The target is a HEPN domain-containing protein from Mesorhizobium: MDENKTEKKSKVVYGVGVTPYGMYLMAQNCRAAADALENILVRPRTSNHPRRFLYYQATEHFLRTFLRLNSQELEKIQGFGHRWGDMLDCCNSYGLVIPANVEKYIRLCALNNALVGIRYEYELDLDPGTGKKATRSTLPLEKTIYALELAVGEAIEQTGREVFKRPDPPWLDQPRSKADRTSDNHL

The starting design is a 64-residue minibinder: SKKAEEAKEEFERQFDEKGFDANDPGDTLRLLDIAEDLLEKLDSDDDALEFLDFAESMVRKLKQ

This is the structural model for those sequences.
Amino acid sequence: MDENKTEKKSKVVYGVGVTPYGMYLMAQNCRAAADALENILVRPRTSNHPRRFLYYQATEHFLRTFLRLNSQELEKIQGFGHRWGDMLDCCNSYGLVIPANVEKYIRLCALNNALVGIRYEYELDLDPGTGKKATRSTLPLEKTIYALELAVGEAIEQTGREVFKRPDPPWLDQPRSKADRTSDNHL
Amino acid sequence: SKKAEEAKEEFERQFDEKGFDANDPGDTLRLLDIAEDLLEKLDSDDDALEFLDFAESMVRKLKQ
């Protein structure tokens, strides 16, 4: 529901002076920070909500970057709020191409209010039946971010700018991931 | 496929067992968590899409 019946700005409009490339870098920074948190737990059995939050932020930043590349004004982009489905509809009208399952996943996240919920809904990640810490999967988010980062990066390169290439994620079907023993042992 | 069918059956089992409330933001987040864990087990894009369509339909039914 995108009811902006008043043009009242209830909050400071952030991002004035930030280019689409700058937004892309911010999305990459959120993703990289989330990647770095994979092996860091404050204590066993704590949730990975901070890591998930950063991936959700990266998702939204990549969507907003693509909207900005297609001449959407900052105020209009901020007016979407966290309605990723509406953002995706707009991105699709400007020719964003991502795998269909990734698009469906983003829409499911939006349907479940994931970005807002992760900030305020706290639950111990313990499985009461086993006592085992249930580390929730981040793989669907990681695949989503990978697809968005590539697609939006390509859009930036079409404007004549070079983008910083991300390292390949370990879950890509490549044998080099088994040789990253140093990364597994270096936190 | 068989993996997608197994994921849909497990999602529906957990959906029915818990009695989720569409008006509770925590419950909708928990449904997403369940879906993500099952989605991770699916290796093909077609299986993932089939499961995601099912999960979306279940969540929308809850919201009605």
């Amino acid at each position: 529901m995108d009811e902006n019946k008043t043009e009242k700005k209830s909050k400071v409009v952030y991002g004035v002076g930030v280019t689409p490339y700058g937004m892309y870098l911010m999305a990459q920074n959120c993703r990289a920070a989330a990647d770095a948190l994979e092996n860091i737990l404050v204590r066993p059995r704590t949730s990975n909500h901070p890591r998930r939050f950063l991936y959700y932020q990266a998702t939204e930043h990549f969507l907003r970057t693509f909207l900005r590349l297609n001449s959407q004004e900052l105020e209009k982009i901020q007016g979407f709020g966290h309605r990723w489905g509406d953002m995706l509809d707009c991105c699709n009208s400007y020719g964003l191409v991502i795998p269909a399952n990734v698009e469906k996943y983003i829409r499911l996240c939006a349907l479940n209010n994931a970005l807002v919920g992760i900030r305020y809904e706290y639950e111990l990640d313990l499985d009461p039946g086993t006592g085992k810490k249930a580390t929730r999967s981040t793989l669907p988010l990681e695949k989503t971010i990978y697809a968005l980062e590539l697609a939006v990066g390509e859009a930036i390169e079409q404007t004549g700018r070079e983008v910083f290439k991300r390292p390949d994620p370990p879950w890509l079907d490549q044998p080099r991931s088994k040789a990253d023993r140093t990364s597994d042992n270096h936190l | 496929s068989k993996k997608a069918e197994e994921a849909k059956e497990e999602f529906e089992r957990q959906f029915d067992e818990k009695g989720f409330d569409a008006n509770d933001p925590g419950d909708t987040l928990r449904l997403l968590d369940i879906a993500e864990d099952l989605l991770e087990k699916l290796d093909s894009d077609d299986d993932a899409l089939e499961f995601l369509d099912f999960a979306e339909s279940m969540v929308r039914k809850l919201k009605q």

The binder's second and third helices lie against a helical stretch of the target running from Ala100 to Asn112. The second helix also reaches target Arg52 and the loops around Glu121 and Arg136. Any residue numbered above 64 belongs to the target. All structures and binding outcomes here are computed, and none has been measured.

## Round 1: Ala48Asp

Ala48, on the binder's third helix, only grazes target Asn101. The Ala48Asp variant is predicted to be a far stronger binder and becomes the running best. Aspartate hydrogen-bonds to Asn101 and forms a salt bridge with Arg176, which also engages binder Asp45 and the Leu42 backbone. The acid probably satisfies polar partners that alanine cannot.

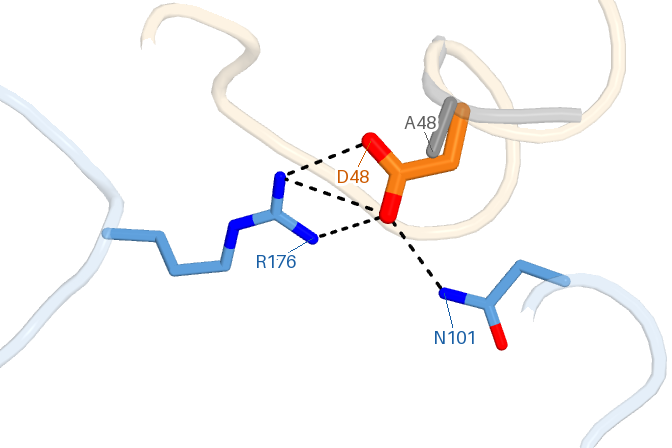
Ala48Asp beside Asn101 and Arg176, with the old side chain gray, the new one orange and target residues blue. Here and below, any dashes link polar atoms that lie close in one sampled model; a bond that most other predictions lack is treated as absent in the text.

## Round 2: Arg30Glu, Glu40Val, Leu52Pro

Binder Arg30 brushes Leu126, Glu40 hydrogen-bonds to Ser137, and Leu52 rests against Asn101, Lys104 and Tyr105. These mutations are expected to weaken the complex greatly. No reliable pose emerges, though a proline could plausibly disrupt the third helix.

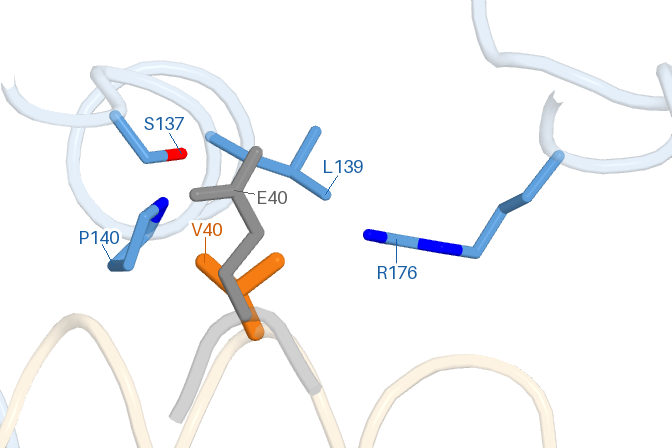
Glu40Val with target Ser137, Leu139, Pro140 and Arg176.

## Round 3: Thr28Met

Binder Thr28 touches Asn112 and hydrogen-bonds to its backbone. Thr28Met renders the binder more potent in the prediction and is carried forward. Methionine still lies against Asn112, now bonding through its own backbone. Such similar contacts do not explain the gain.

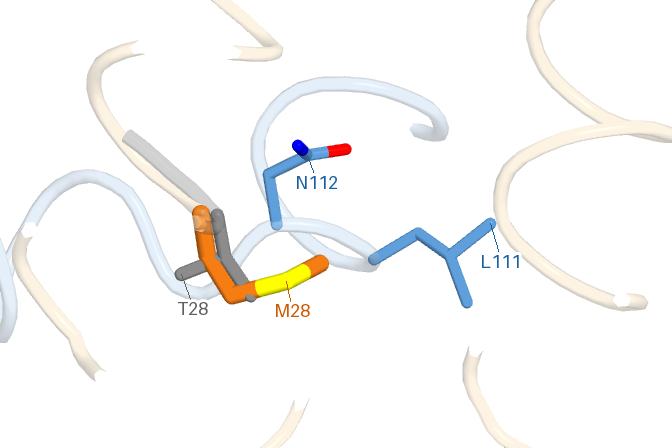
Thr28Met with target Leu111 and Asn112.

## Round 4: Leu32Asn, Asp53Phe, Arg60Glu

Binder Leu32 nestles among Leu108, Cys109 and Asn112, Asp53 pairs with Lys104, and Arg60 leans on Leu111. Per the model, the trio probably impairs recognition severely. Asn32 hydrogen-bonds to target Tyr56 and Asn112 but leaves Leu108, Phe53 cannot form a salt bridge, and Glu60 stays on Leu111. Lost hydrophobic packing may contribute, though no mutation is isolated.

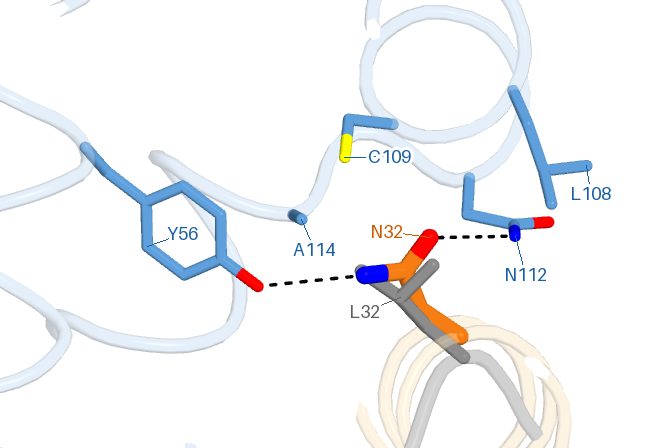
Leu32Asn with target Tyr56, Leu108, Cys109 and Asn112.

## Round 5: Asp48Arg, Asp53Glu, Val59Leu

Binder Asp48 holds Asn101 and Arg176, Asp53 pairs with Lys104, and Val59 touches Leu111 and Asn112. This form is predicted to perform far worse than the running best. Glu53 still touches Lys104 and Leu59 meets Leu108 and Leu111, but Arg48 hardly reaches Asn101 and the Arg176 network dissolves. Charge reversal is a plausible cause.

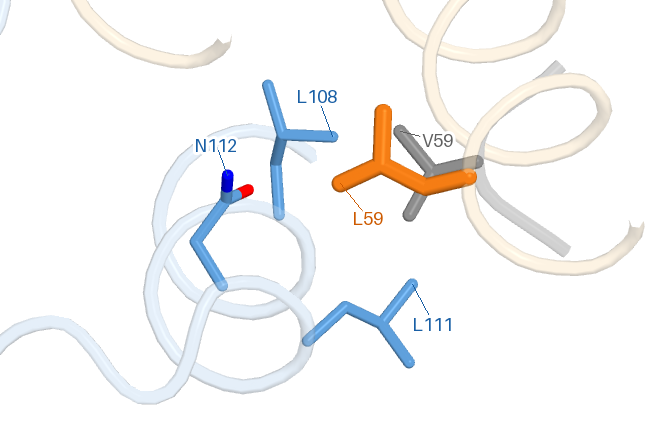
Val59Leu with target Leu108, Leu111 and Asn112.

## Round 6: Met28Gly, Glu40Lys, Leu49Ile

Binder Met28 contacts Asn112, Glu40 meets Ser137 and Leu139, and Leu49 covers Ala100 and Asn101. The variant is modelled as an equally effective binder. Gly28 nearly loses Asn112, while Lys40 lies against Ser137 and Pro140 and Ile49 adds Lys104. Gains and losses may cancel.

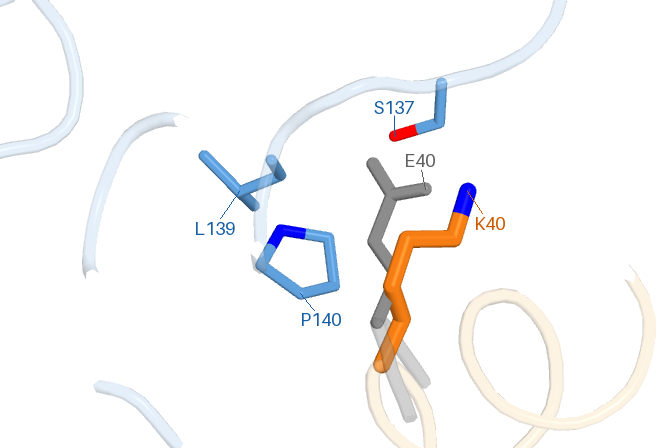
Glu40Lys with target Ser137, Leu139 and Pro140.

## Round 7: Asp48Glu

Binder Asp48 links Asn101 and Arg176. Lengthening it to glutamate is expected to leave the complex about as stable. The Asn101 hydrogen bond survives without the salt bridge, suggesting that direct pairing with Arg176 is dispensable here.

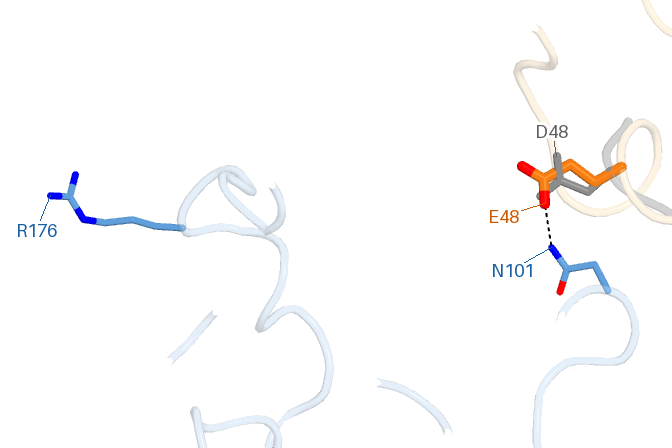
Asp48Glu with target Asn101 and Arg176.

## Round 8: Leu29Met

Binder Leu29 sits against Ile118 and Glu121. Leu29Met makes little difference to predicted potency. Methionine also reaches target Tyr56, Ala114 and Gly117, but binder Glu36 loses its salt bridge to target Arg52, perhaps offsetting the extra packing.

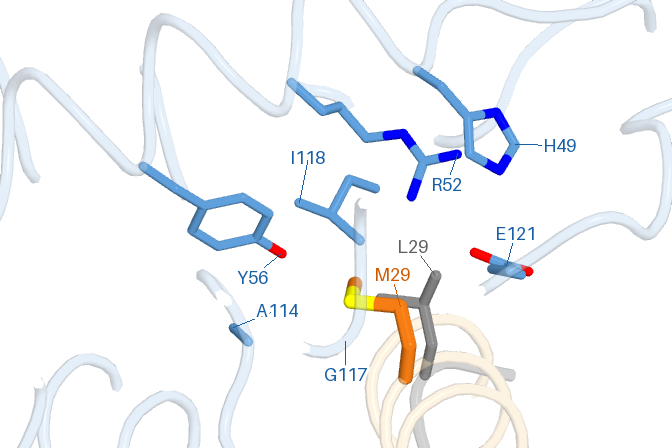
Leu29Met with target Tyr56, Ala114, Gly117, Ile118 and Glu121.

## Round 9: Leu39Asp, Asp45Leu, Val59Gln

Binder Leu39 contacts Tyr105 and Pro140, Asp45 bonds to Asn101 and Arg176, and Val59 meets Leu111 and Asn112. Per the model, recognition probably suffers badly. There is no trustworthy pose to inspect, but making two hydrophobic contacts polar and one polar contact greasy likely mismatches the surface.

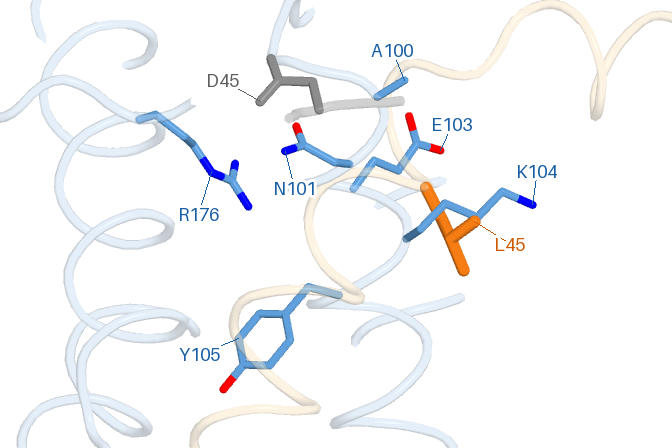
Asp45Leu laid onto the earlier design's pose, with target Asn101, Lys104 and Arg176.

## Round 10: Asp53Glu

Binder Asp53 forms a salt bridge with Lys104. The Asp53Glu form is predicted to perform on a par with the running best. Glu53 scarcely meets the lysine, but binder Glu56 picks up the bridge and apparently compensates. This points to the other mutations for the loss in round 5.

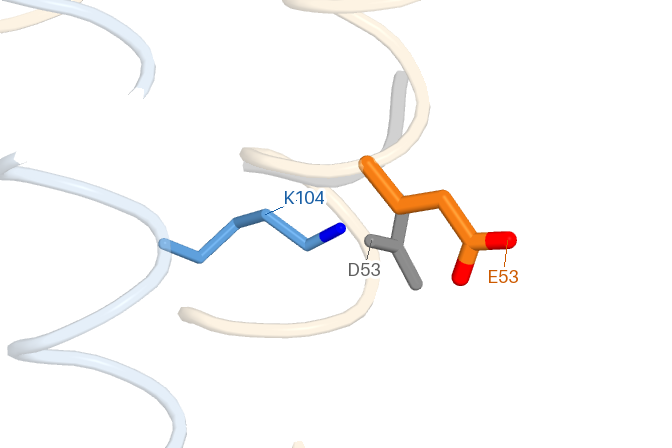
Asp53Glu with target Lys104.

## Round 11: Asp33Met, Glu36Asp, Asp45Pro

Binder Asp33 pairs with target Arg52 and Arg136, Glu36 with target Arg52 and Tyr105, and Asp45 with Asn101 and Arg176. The variant is a stronger predicted binder and becomes the running best.

Met33 spreads over target His49, Arg52, Glu121 and Arg136. Asp36 keeps both partners and adds Pro140, while Pro45 rests on Asn185 and His186. Binder Lys18 gains a salt bridge to Glu123 as Asp48 loses its own to Arg176. Broader packing may outweigh the lost charge pairs, but the credit belongs to the set.

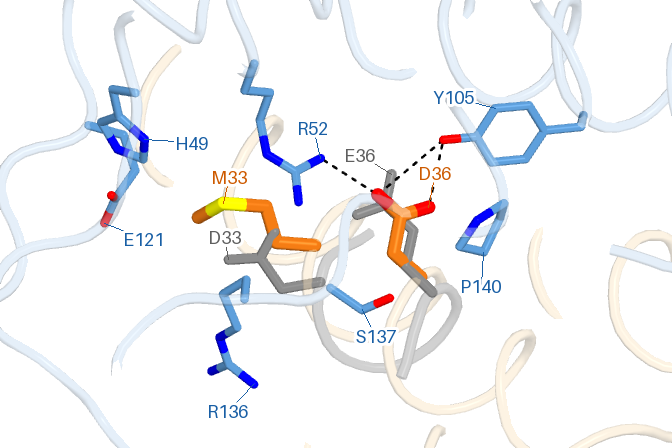
Glu36Asp and Asp33Met with target His49, Arg52, Tyr105, Glu121, Arg136 and Pro140.

## Round 12: Lys63Phe

Binder Lys63 touches Leu111 and hydrogen-bonds to its backbone. Lys63Phe is expected to leave binding essentially unchanged. The ring keeps only the packing, so the hydrogen bond seems to matter little.

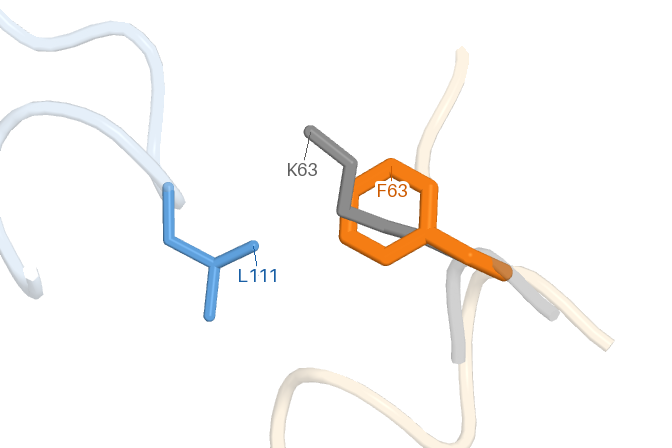
Lys63Phe with target Leu111.

## Round 13: Glu40Asn

Binder Glu40 hydrogen-bonds to Ser137 and touches Leu139. Glu40Asn renders the modelled binder neither more nor less potent. Asparagine lies against both and Pro140 without that bond, suggesting a permissive position.

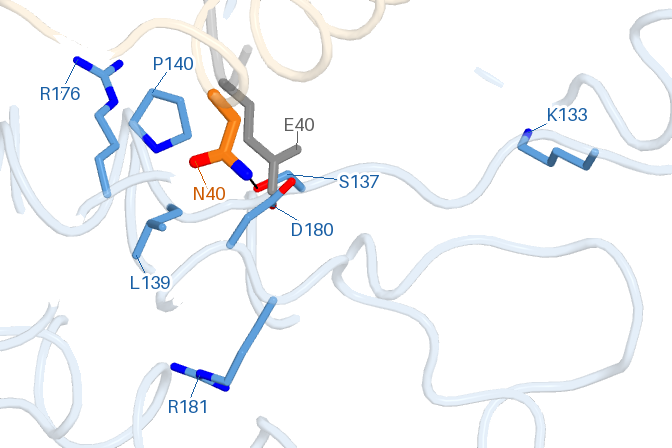
Glu40Asn with target Ser137, Leu139 and Pro140.

## Round 14: Met28Leu, Asp37Glu, Lys41Trp

Binder Met28 contacts Asn112, Asp37 bonds to Arg136 and the Ser137 backbone, and Lys41 has no lasting target partner. Per the model, these mutations probably leave recognition intact. Leu28 mimics methionine, Glu37 keeps the backbone bond but merely touches Arg136, and Trp41 stays unengaged. The interface is presumably too similar to matter.

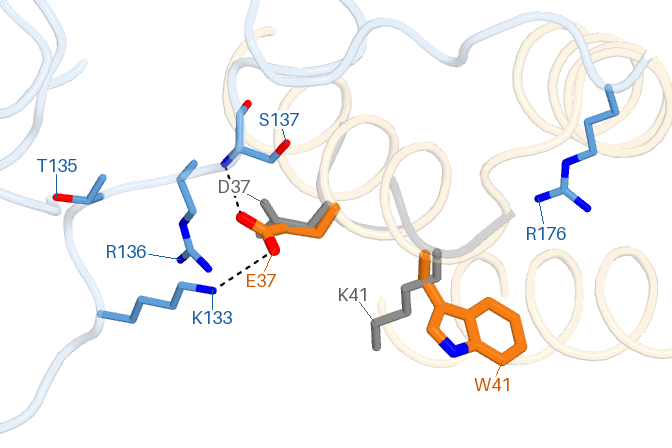
Asp37Glu and Lys41Trp with target Arg136, Ser137 and Arg176.

## Round 15: Arg30Lys

Binder Arg30 forms salt bridges with Glu121 and Glu123. Against the target, the Arg30Lys form is predicted to match the running best. Lysine bridges to Glu123 and touches Glu121, so either positive side chain appears to serve.

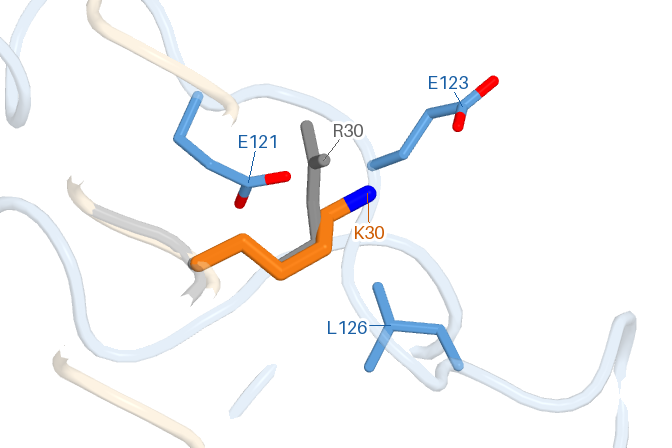
Arg30Lys with target Glu121, Glu123 and Leu126.

## Round 16: Ile34Arg, Glu40Ala, Leu49Glu

Binder Ile34 skims Arg136, Glu40 meets Ser137 and Leu139, and Leu49 covers Ala100, Asn101 and Lys104. The variant is computed to bind about equally well. Arg34 approaches the like-charged Arg136, Ala40 touches Leu139 and Pro140, and Glu49 keeps leucine's neighbors. These positions seem tolerant, at least in combination.

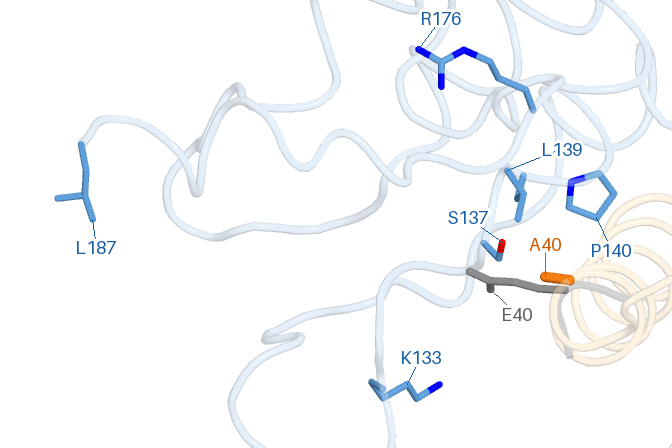
Glu40Ala with target Ser137, Leu139 and Pro140.

## Round 17: Leu42Glu

Leu42, in a binder loop, hydrogen-bonds to Arg176 through its backbone. Leu42Glu is expected to leave the complex about as strong. The bond persists, presumably because it needs no particular side chain.

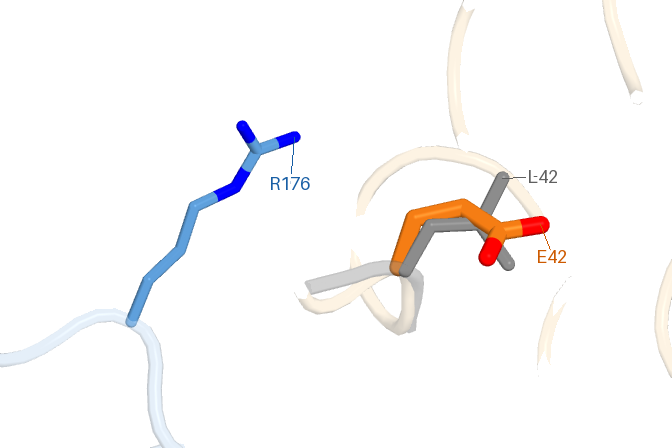
Leu42Glu with target Arg176.

## Round 18: Leu29Phe, Asp36Glu, Pro45Asp

Binder Leu29 touches a patch including target Tyr56 and Ile118, Asp36 bonds to target Arg52 and Tyr105, and Pro45 meets Asn185 and His186. The three mutations leave predicted potency much the same. Phe29 adds target His49 and Arg52, Glu36 keeps the same partners, and Asp45 regains Asn101 and Arg176. Undoing two of round 11's mutations at no cost hints that Met33 matters, although Phe29 could be compensating.

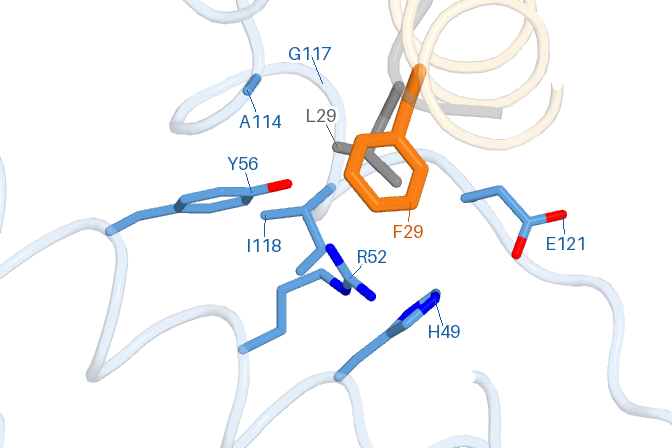
Leu29Phe with target His49, Arg52, Tyr56, Ile118 and Glu121.

## The overall best

The round 11 design finishes on top, with predicted binding far better than the start. It carries Thr28Met, Asp33Met, Glu36Asp, Asp45Pro and Ala48Asp.

Its sequence is: SKKAEEAKEEFERQFDEKGFDANDPGDMLRLLMIADDLLEKLDSPDDDLEFLDFAESMVRKLKQ

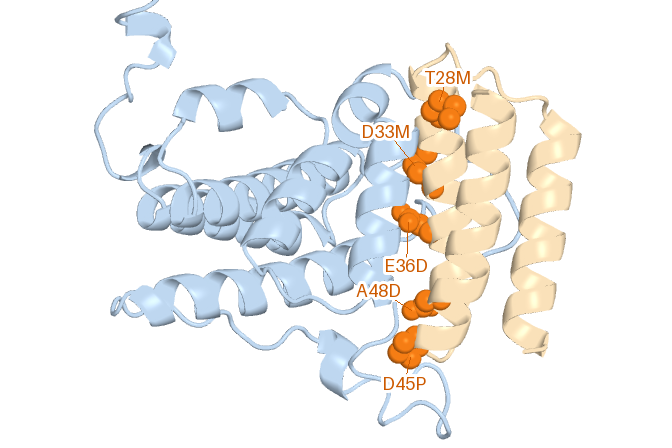
The final complex, with the target pale blue, the binder pale orange and side chains that differ from the start as orange spheres.

## What this target wants

The predictions favor hydrophobic side chains at binder positions 29, 32, 39, 52 and 59, covering target Ile118, Leu108, Tyr105 and Leu111. Methionine is preferred to threonine at 28 and appears to suit 33.

Around that packing, they favor an acid at binder position 48 that hydrogen-bonds to Asn101, the clearest single gain. The best design also places acids at 36 for target Arg52 and Tyr105 and at 53 and 56 for Lys104, with a positive charge at 30 facing Glu123. Binder positions 40, 42, 49 and 63 accept quite different side chains.

The predictions argue against proline at binder position 52, arginine at 48, and polar replacements at 32, 39 and 59. Each appears only alongside other mutations, so these warnings remain inferences.